Mutating a minibinder against a SIR2-like domain-containing protein from Bacteroidota

Target sequence: MKEEKIDISGVDSDLISQEKNQAKKSRILNGKKIAISVSVNEDLDKIGFSEQHLNDISIEIARYIIANDGVALYGGDLRENGFTYYFSELSNQYKKANDKNFKFVNYFVFPNTRRLTRDVKIDFYSKQIEIKEISVPKTVSIIEHKEYNPSKSIEDRYSFCECFKEMRVQMAKDCSARILIGGKTTNYLGYIPGVIEEALYTLKENKPLFLVGGFGGATKKLIKLIKGEDVEELTNNFQYNTDFLIEFKDYIYSKCDYADFNKLKEELLKFNLNKLSELNKLSVEENEILFSSKNIHEIVYLIMKGLRRL

Starting binder sequence: MREPTREQVLAIVRAFLRSLAREDGDPGFTDDVIEVIAEKMVEAYESDPDLTLEQFLRVVDRVYERIRR

Predicted complex (target, then binder):
Amino acid sequence: MKEEKIDISGVDSDLISQEKNQAKKSRILNGKKIAISVSVNEDLDKIGFSEQHLNDISIEIARYIIANDGVALYGGDLRENGFTYYFSELSNQYKKANDKNFKFVNYFVFPNTRRLTRDVKIDFYSKQIEIKEISVPKTVSIIEHKEYNPSKSIEDRYSFCECFKEMRVQMAKDCSARILIGGKTTNYLGYIPGVIEEALYTLKENKPLFLVGGFGGATKKLIKLIKGEDVEELTNNFQYNTDFLIEFKDYIYSKCDYADFNKLKEELLKFNLNKLSELNKLSVEENEILFSSKNIHEIVYLIMKGLRRL
Amino acid sequence: MREPTREQVLAIVRAFLRSLAREDGDPGFTDDVIEVIAEKMVEAYESDPDLTLEQFLRVVDRVYERIRR
């Protein structure tokens, strides 16, 4: 008596489909480049946090991006935060046998390119961190070996501003999304607070923006602005408050539209909470939670929820 | 299997050499030249299991400097 043949081809097909779906889930961010901007700000001490708290959340965000086959883009010297060692470990932990892509890309522009010695390049590449050098824009000429003083020289500060702008424009073009946490509202060396400038160019590229406001700083100020609140720190009077900065404002008036904070706000207000939600794939309610949360697990969950939907 | 894999080391060497060639503005260091050098250097890396990736890239750097003069 021939018995009923157990159809293992159907079972194998189901198992293969489940494995492919599981592999697809673990590669959700494959081909995606996520720009991460986490920086200290004046509010941290007042709200009971330290730079280490920001570093911890930055590392955890990077972990989830890398674990899902994403690439993390960073726009400042990773050595300043002590990240190169940890990012090397993350690269080793999550790399796959056929993975040829760098998991971390560190963008450099003048003045930071002066710190890119051959030893630094060897160190970064041995840690599987790619260096992307941004060329000095044609609007400025950088003199080799000159000591630049952007706090006392109008032309030196202009050179810094143009270089930082060039890097931020390129990063916005390269990224699939950007995550912002903290950021200074004063004592920056670009045209405007760095986090605000990064947000501006990311939004101009119509790319997703994730705003983590629970740690204060320029990110929280941007959230307030998008929600229609007045923001003292984003005004000409607040920012151009020394003789040097007033002179600098006059020098750059015809060179950078966004150096006028009224014009900057007009550009930023073209984007509202609904547009933010459309781009980052979080509901308005989900974004409101992200704006205020201080819980690292909740923050990472929400960021990844939005990134998965891209 | 050695970690990083041959393909990963090859990608690292290519990116490193491109970074060096871009810095120096060396037009003779085309992608074809970089590929030939990277393939040869990866073979050297594979033949010496005690060579760390950092030590290896120092050797790649010395080879690059010798070639570009």

All structures and binding outcomes here were predicted by computation, not measured.

1. I12L+E65H was predicted to be severely damaging relative to the starting design. Binder I12, in helix 1, had packed against target F102 and Y125, while E65, in helix 3, had formed a salt bridge with target R118. The variant could not be placed reliably on the target, so its contacts were unknown. A poorer fit against the aromatic rings, loss of the charge pair, or both could have been responsible. The starting design remained the current lead.

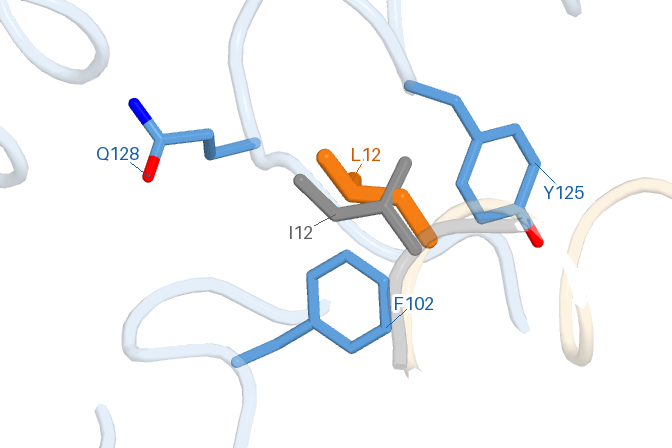
I12L with target F102, Y125 and Q128, showing the old side chain in gray, the new one in orange and target residues in blue. Only one of the repeated predictions is pictured each time, with dashes for its possible hydrogen bonds; the text follows the consensus of the predictions, so the two can differ.

2. With A15V, the modelled interaction got weaker. In helix 1, the valine kept alanine's contacts with target F102 and Y125 and also reached E130, and binder P4 picked up target Q128. However, binder S19 lost its backbone hydrogen bond to target K121 and its packing against Y125. The bulkier, branched side chain probably nudged the next helical turn out of place, and the mutation was dropped.

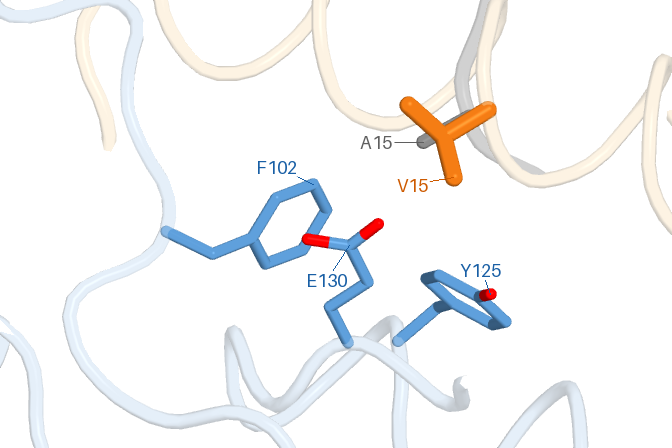
A15V with target F102, Y125 and E130.

3. Q8R+E23S, both in helix 1, was predicted to be advantageous and became the current lead. Binder Q8 had rested against target K95 and D99. Arginine instead formed a salt bridge with D99 and hydrogen bonds to that residue's backbone and to target Q128, despite lying near the target's positive K103. At binder position 23, salt bridges to target R118 and K121 gave way to serine hydrogen bonds with K121 and E133. Removing a negative charge near E133 may have helped, but neither mutation was tested alone.

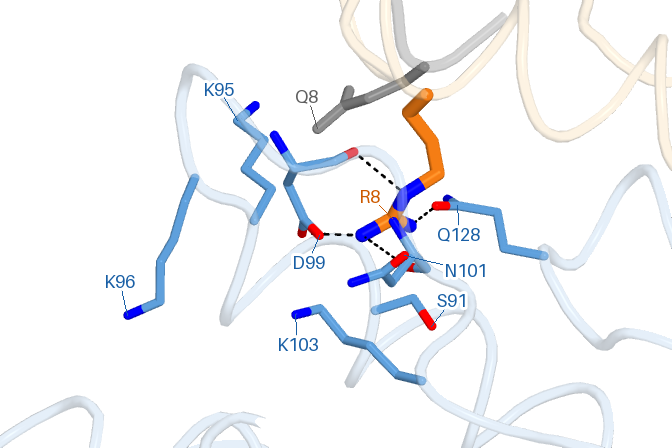
Q8R with nearby target residues, including K95, D99, N101, K103 and Q128.

4. E3M+I12P weakened the modelled interaction and was discarded. Binder E3, in a loop, had touched target N92 and formed a salt bridge with K95, whereas methionine found no lasting partner. Binder I12 had contacted target F102, Y125 and Q128, of which proline retained only Y125. Nearby contacts also shifted, with binder A11 losing target K100. Proline offers less packing surface and tends to distort helices, although the missing salt bridge could also have contributed.

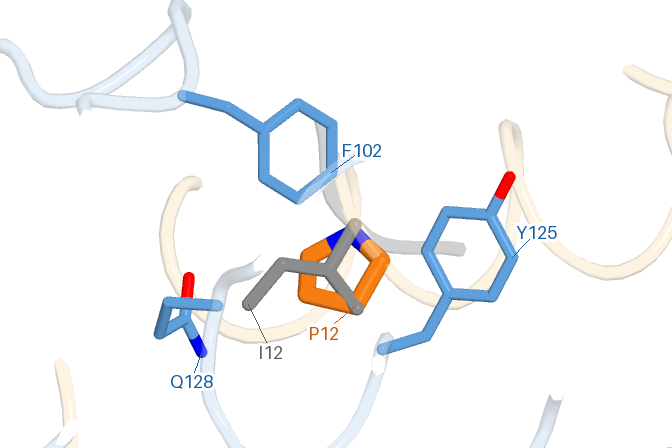
I12P with target F102, Y125 and Q128.

5. The modelled interaction for A11L+D26Q got stronger, making this variant the current lead. In helix 1, alanine had touched only target K100, while leucine spread across K100, N101 and F102. Binder loop position 26 had no persistent target contact before or after, and binder E7 lost its contact with target N98. The larger nonpolar surface of leucine was the likelier explanation, though an indirect effect of removing the loop's charge could not be excluded.

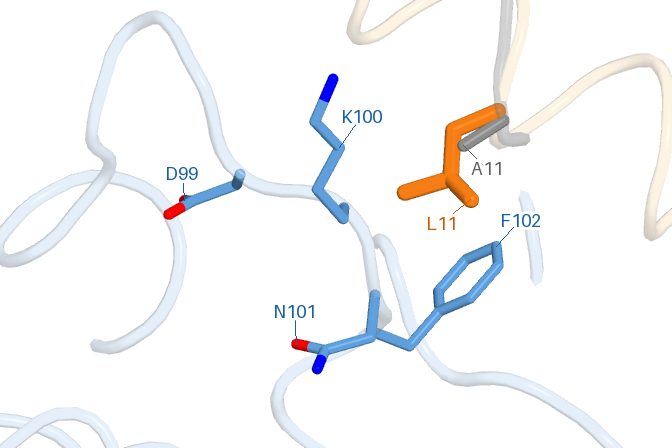
A11L with target D99, K100, N101 and F102.

6. A15G+F56L was predicted to be tolerated, with no clear gain, so the current lead stood. Without alanine's methyl group, binder position 15 only grazed target F102 and Y125. Position 56, in helix 3, had no stable target contact with either side chain. Elsewhere, binder T5, R8 and L57 gained packing against target K95, D99 and I122, respectively, while binder D61 lost its packing against target R118. Together with A15V, this suggested that position 15 could spare volume more easily than accept it.

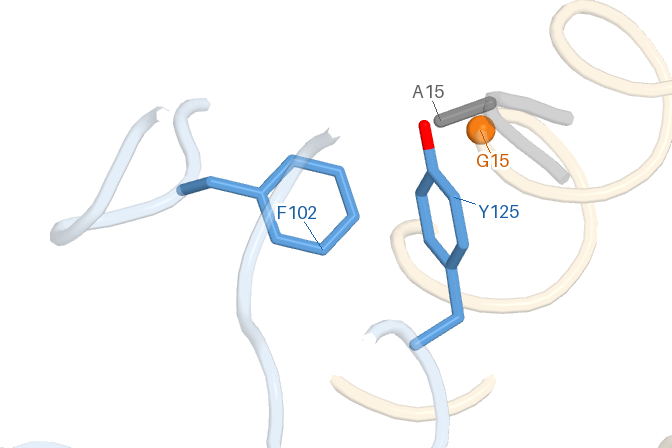
A15G with target F102 and Y125.

7. For L11F+F16D, the modelled interaction became far weaker, and neither mutation was kept. In helix 1, L11 had covered target K100, N101 and F102, and F16 had lain against target K121, I122 and Y125. No dependable bound arrangement emerged for the variant. Putting a small, charged aspartate against a largely nonpolar patch was a plausible cause, since burying a carboxylate strips away its water. Phenylalanine might also have been too bulky at position 11.

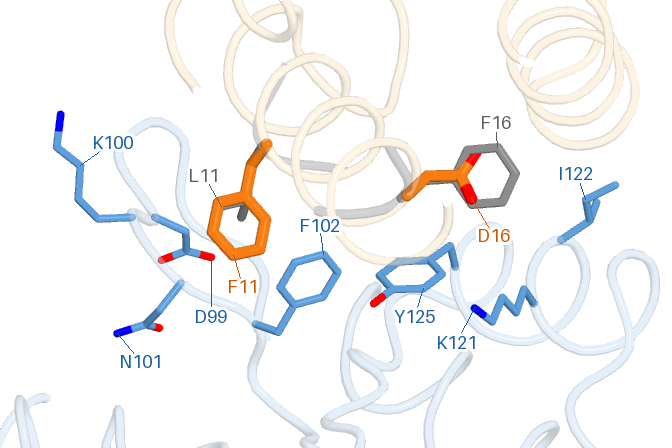
L11F+F16D laid onto the current lead's pose, with target residues including K100, F102, K121, I122 and Y125.

8. E54M+L57V, both in helix 3, left the modelled interaction about the same. Binder E54 had only brushed target I122 and S126, and methionine settled against S126. At binder position 57, valine kept target S126 but exchanged Y125 for I122. Binder E3 added a backbone hydrogen bond to target K95, while binder R8 came near the like-charged target K103. This part of helix 3 seemed to accept more than one packing arrangement, and the current lead was retained.

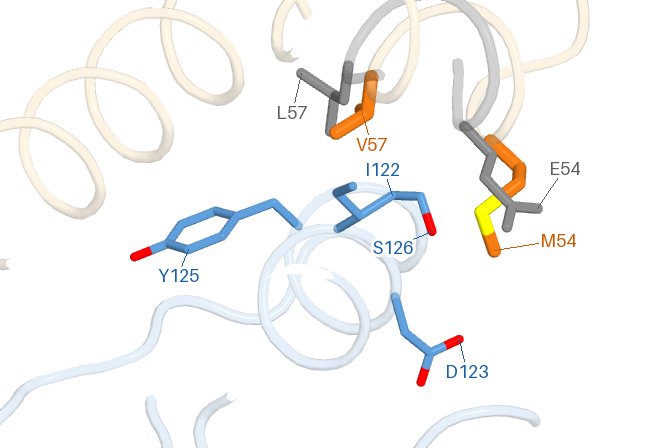
E54M+L57V with target I122, D123, Y125 and S126.

9. S19N was predicted to be advantageous and was carried forward into the current lead. In helix 1, serine had hydrogen bonded to target K121, including through a backbone contact, and had touched Y125. Asparagine gave up the backbone bond but hydrogen bonded to both K121 and E133 of the target and packed against K121 and Y125. Its longer side chain ends in an amide that can accept a hydrogen bond from lysine while donating one to glutamate, which probably suited this oppositely charged pair.

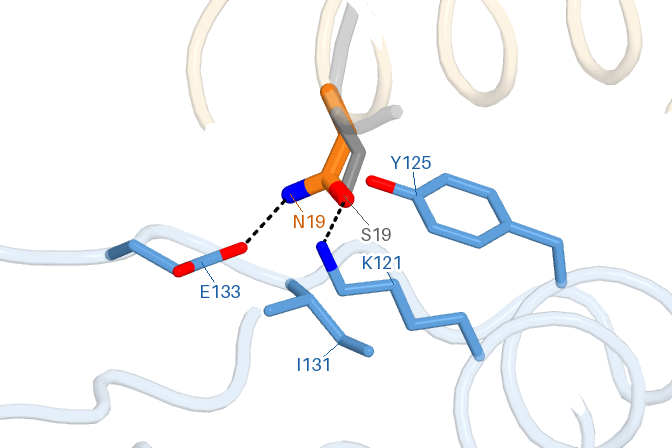
S19N with target K121, Y125, I131 and E133.

10. S23K+D24E was predicted to be strongly damaging and was set aside. Late in helix 1, lysine replaced serine's hydrogen bonds to target K121 and E133 with a salt bridge to E133. Glutamate at position 24 preserved the salt bridge to target R118. Binder R8 even gained contacts with target D99 and Q128, and binder R68 no longer sat near the like-charged R118. These contacts did not explain so large a setback. One possibility was that the longer side chains fitted poorly, with lysine bringing positive charge too close to target K121.

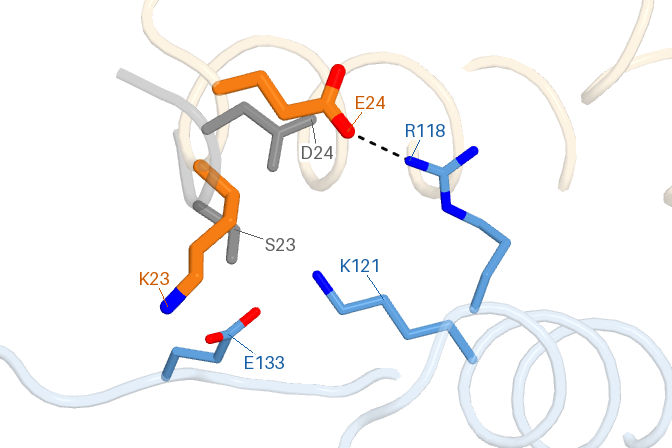
S23K+D24E with target R118, K121 and E133.

11. V60T was predicted to be tolerated, performing much like the current lead without replacing it. Neither side chain at this helix 3 position made sustained contact with the target. Threonine is close to valine in size and branching, so the swap presumably changed little about the binding face.

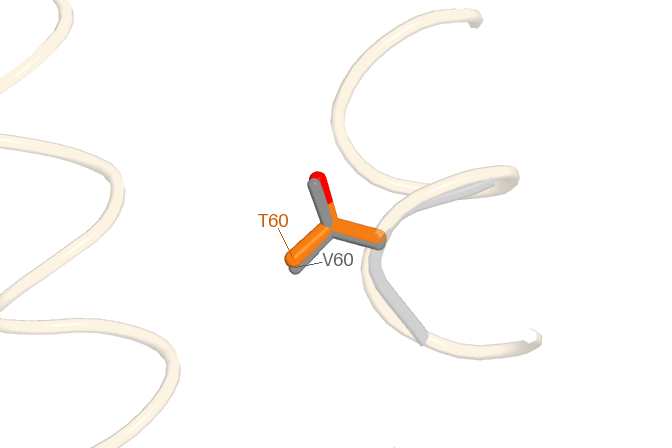
V60T, with no target residue close enough to be drawn.

12. After L20I, the modelled interaction was essentially unchanged, and the current lead stayed in place. Both isomers packed against target R118 from helix 1. Binder F16 gained a contact with that arginine, while binder S23 lost its hydrogen bond to target E133. Either aliphatic shape appeared adequate beside arginine, whose long side chain offers nonpolar surface as well as charge.

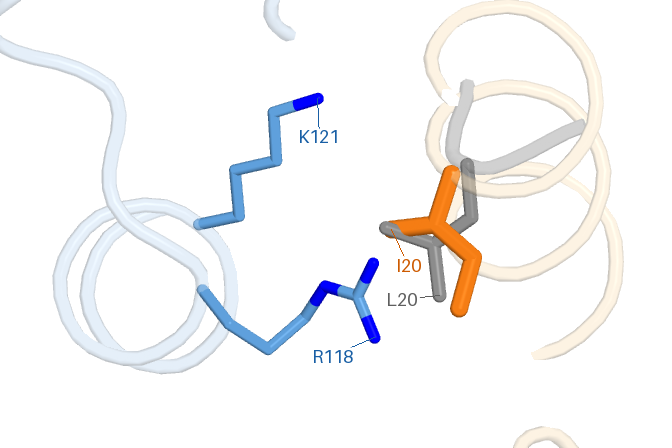
L20I with target R118 and K121.

13. Combining two earlier mutations as A15G+L20I was predicted to be tolerated but brought no advantage, so it was not adopted. Glycine again made only marginal contact with target F102 and Y125, and isoleucine stayed against target R118. The changes at binder F16 and S23 seen with L20I alone recurred. Binder R8 also traded a hydrogen bond to the backbone of target N101 for a salt bridge with D99, suggesting that it had several workable partners.

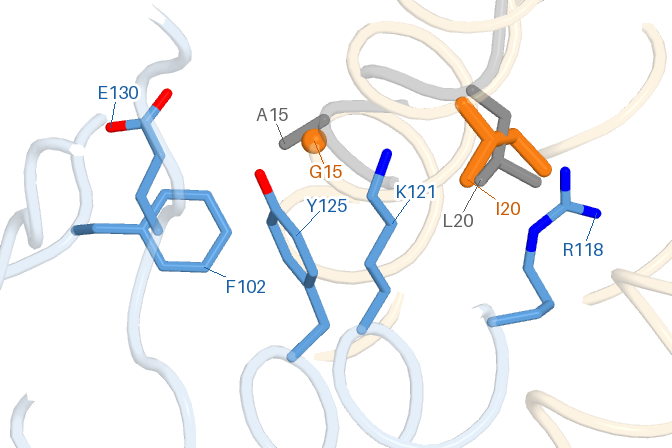
A15G+L20I with target F102, R118, K121, Y125 and E130.

14. E3K+F16V made the modelled interaction much weaker and was not kept. Binder E3 had paired with target K95, and binder F16 had covered target K121, I122 and Y125. The variant's placement was too uncertain to assign new contacts. Reversing the loop's charge could have repelled K95, and valine probably could not span the patch that phenylalanine had covered. Both variants that replaced F16 fared very badly, although each carried a second mutation.

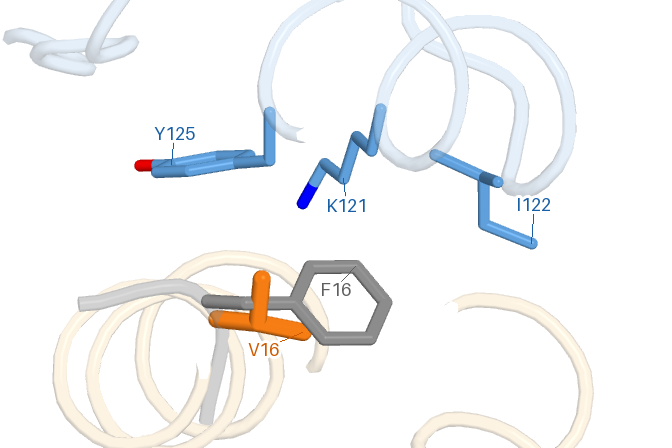
F16V laid onto the current lead's pose, with target K121, I122 and Y125.

The best design overall was variant 9, carrying Q8R+A11L+S19N+E23S+D26Q. Its modelled interaction was far stronger than that of the starting design, and its interface was predicted with confidence.

Final binder sequence: MREPTRERVLLIVRAFLRNLARSDGQPGFTDDVIEVIAEKMVEAYESDPDLTLEQFLRVVDRVYERIRR

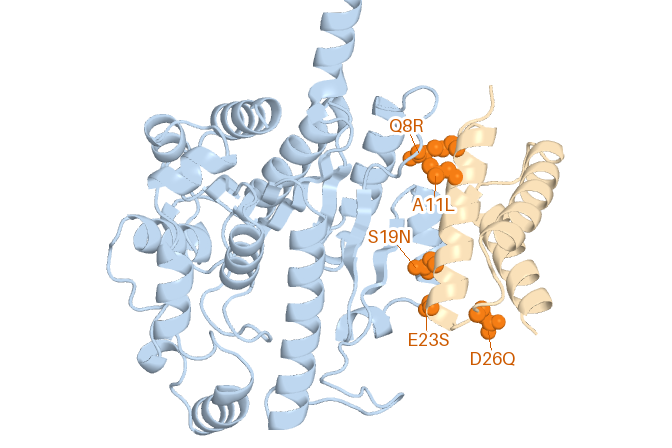
The whole final complex, with the target in pale blue, the binder in pale orange and side chains that differ from the start as orange spheres.

Against this target, the predictions favored a nonpolar face on helix 1. Binder L11, I12, A15 and F16 covered the surface around target F102, I122 and Y125. The preferred pattern was leucine at 11, isoleucine at 12, a small residue at 15 and a large aromatic at 16, though only position 15 of these was mutated alone. Either leucine or isoleucine served at position 20.

Around that face, the predictions favored polar groups able to reach several partners. Neutral N19 and S23 on the binder each bridged target K121 and E133, and binder R8 ended up hydrogen bonded to target Q128 and the N101 backbone. The binder also kept acidic D24, D61 and E65 around target R118, E3 opposite target K95, and R58 opposite target D119. Binder L53 and L57 added packing at target S126, while positions 54, 56, 57 and 60 accepted the substitutions tried.

The clearest single change the predictions disfavored was the bulkier valine at binder position 15. Paired mutations gave less certain warnings against leucine or proline at 12, aspartate or valine at 16, lysine at 23 together with glutamate at 24, and removal of the acids at 3 and 65.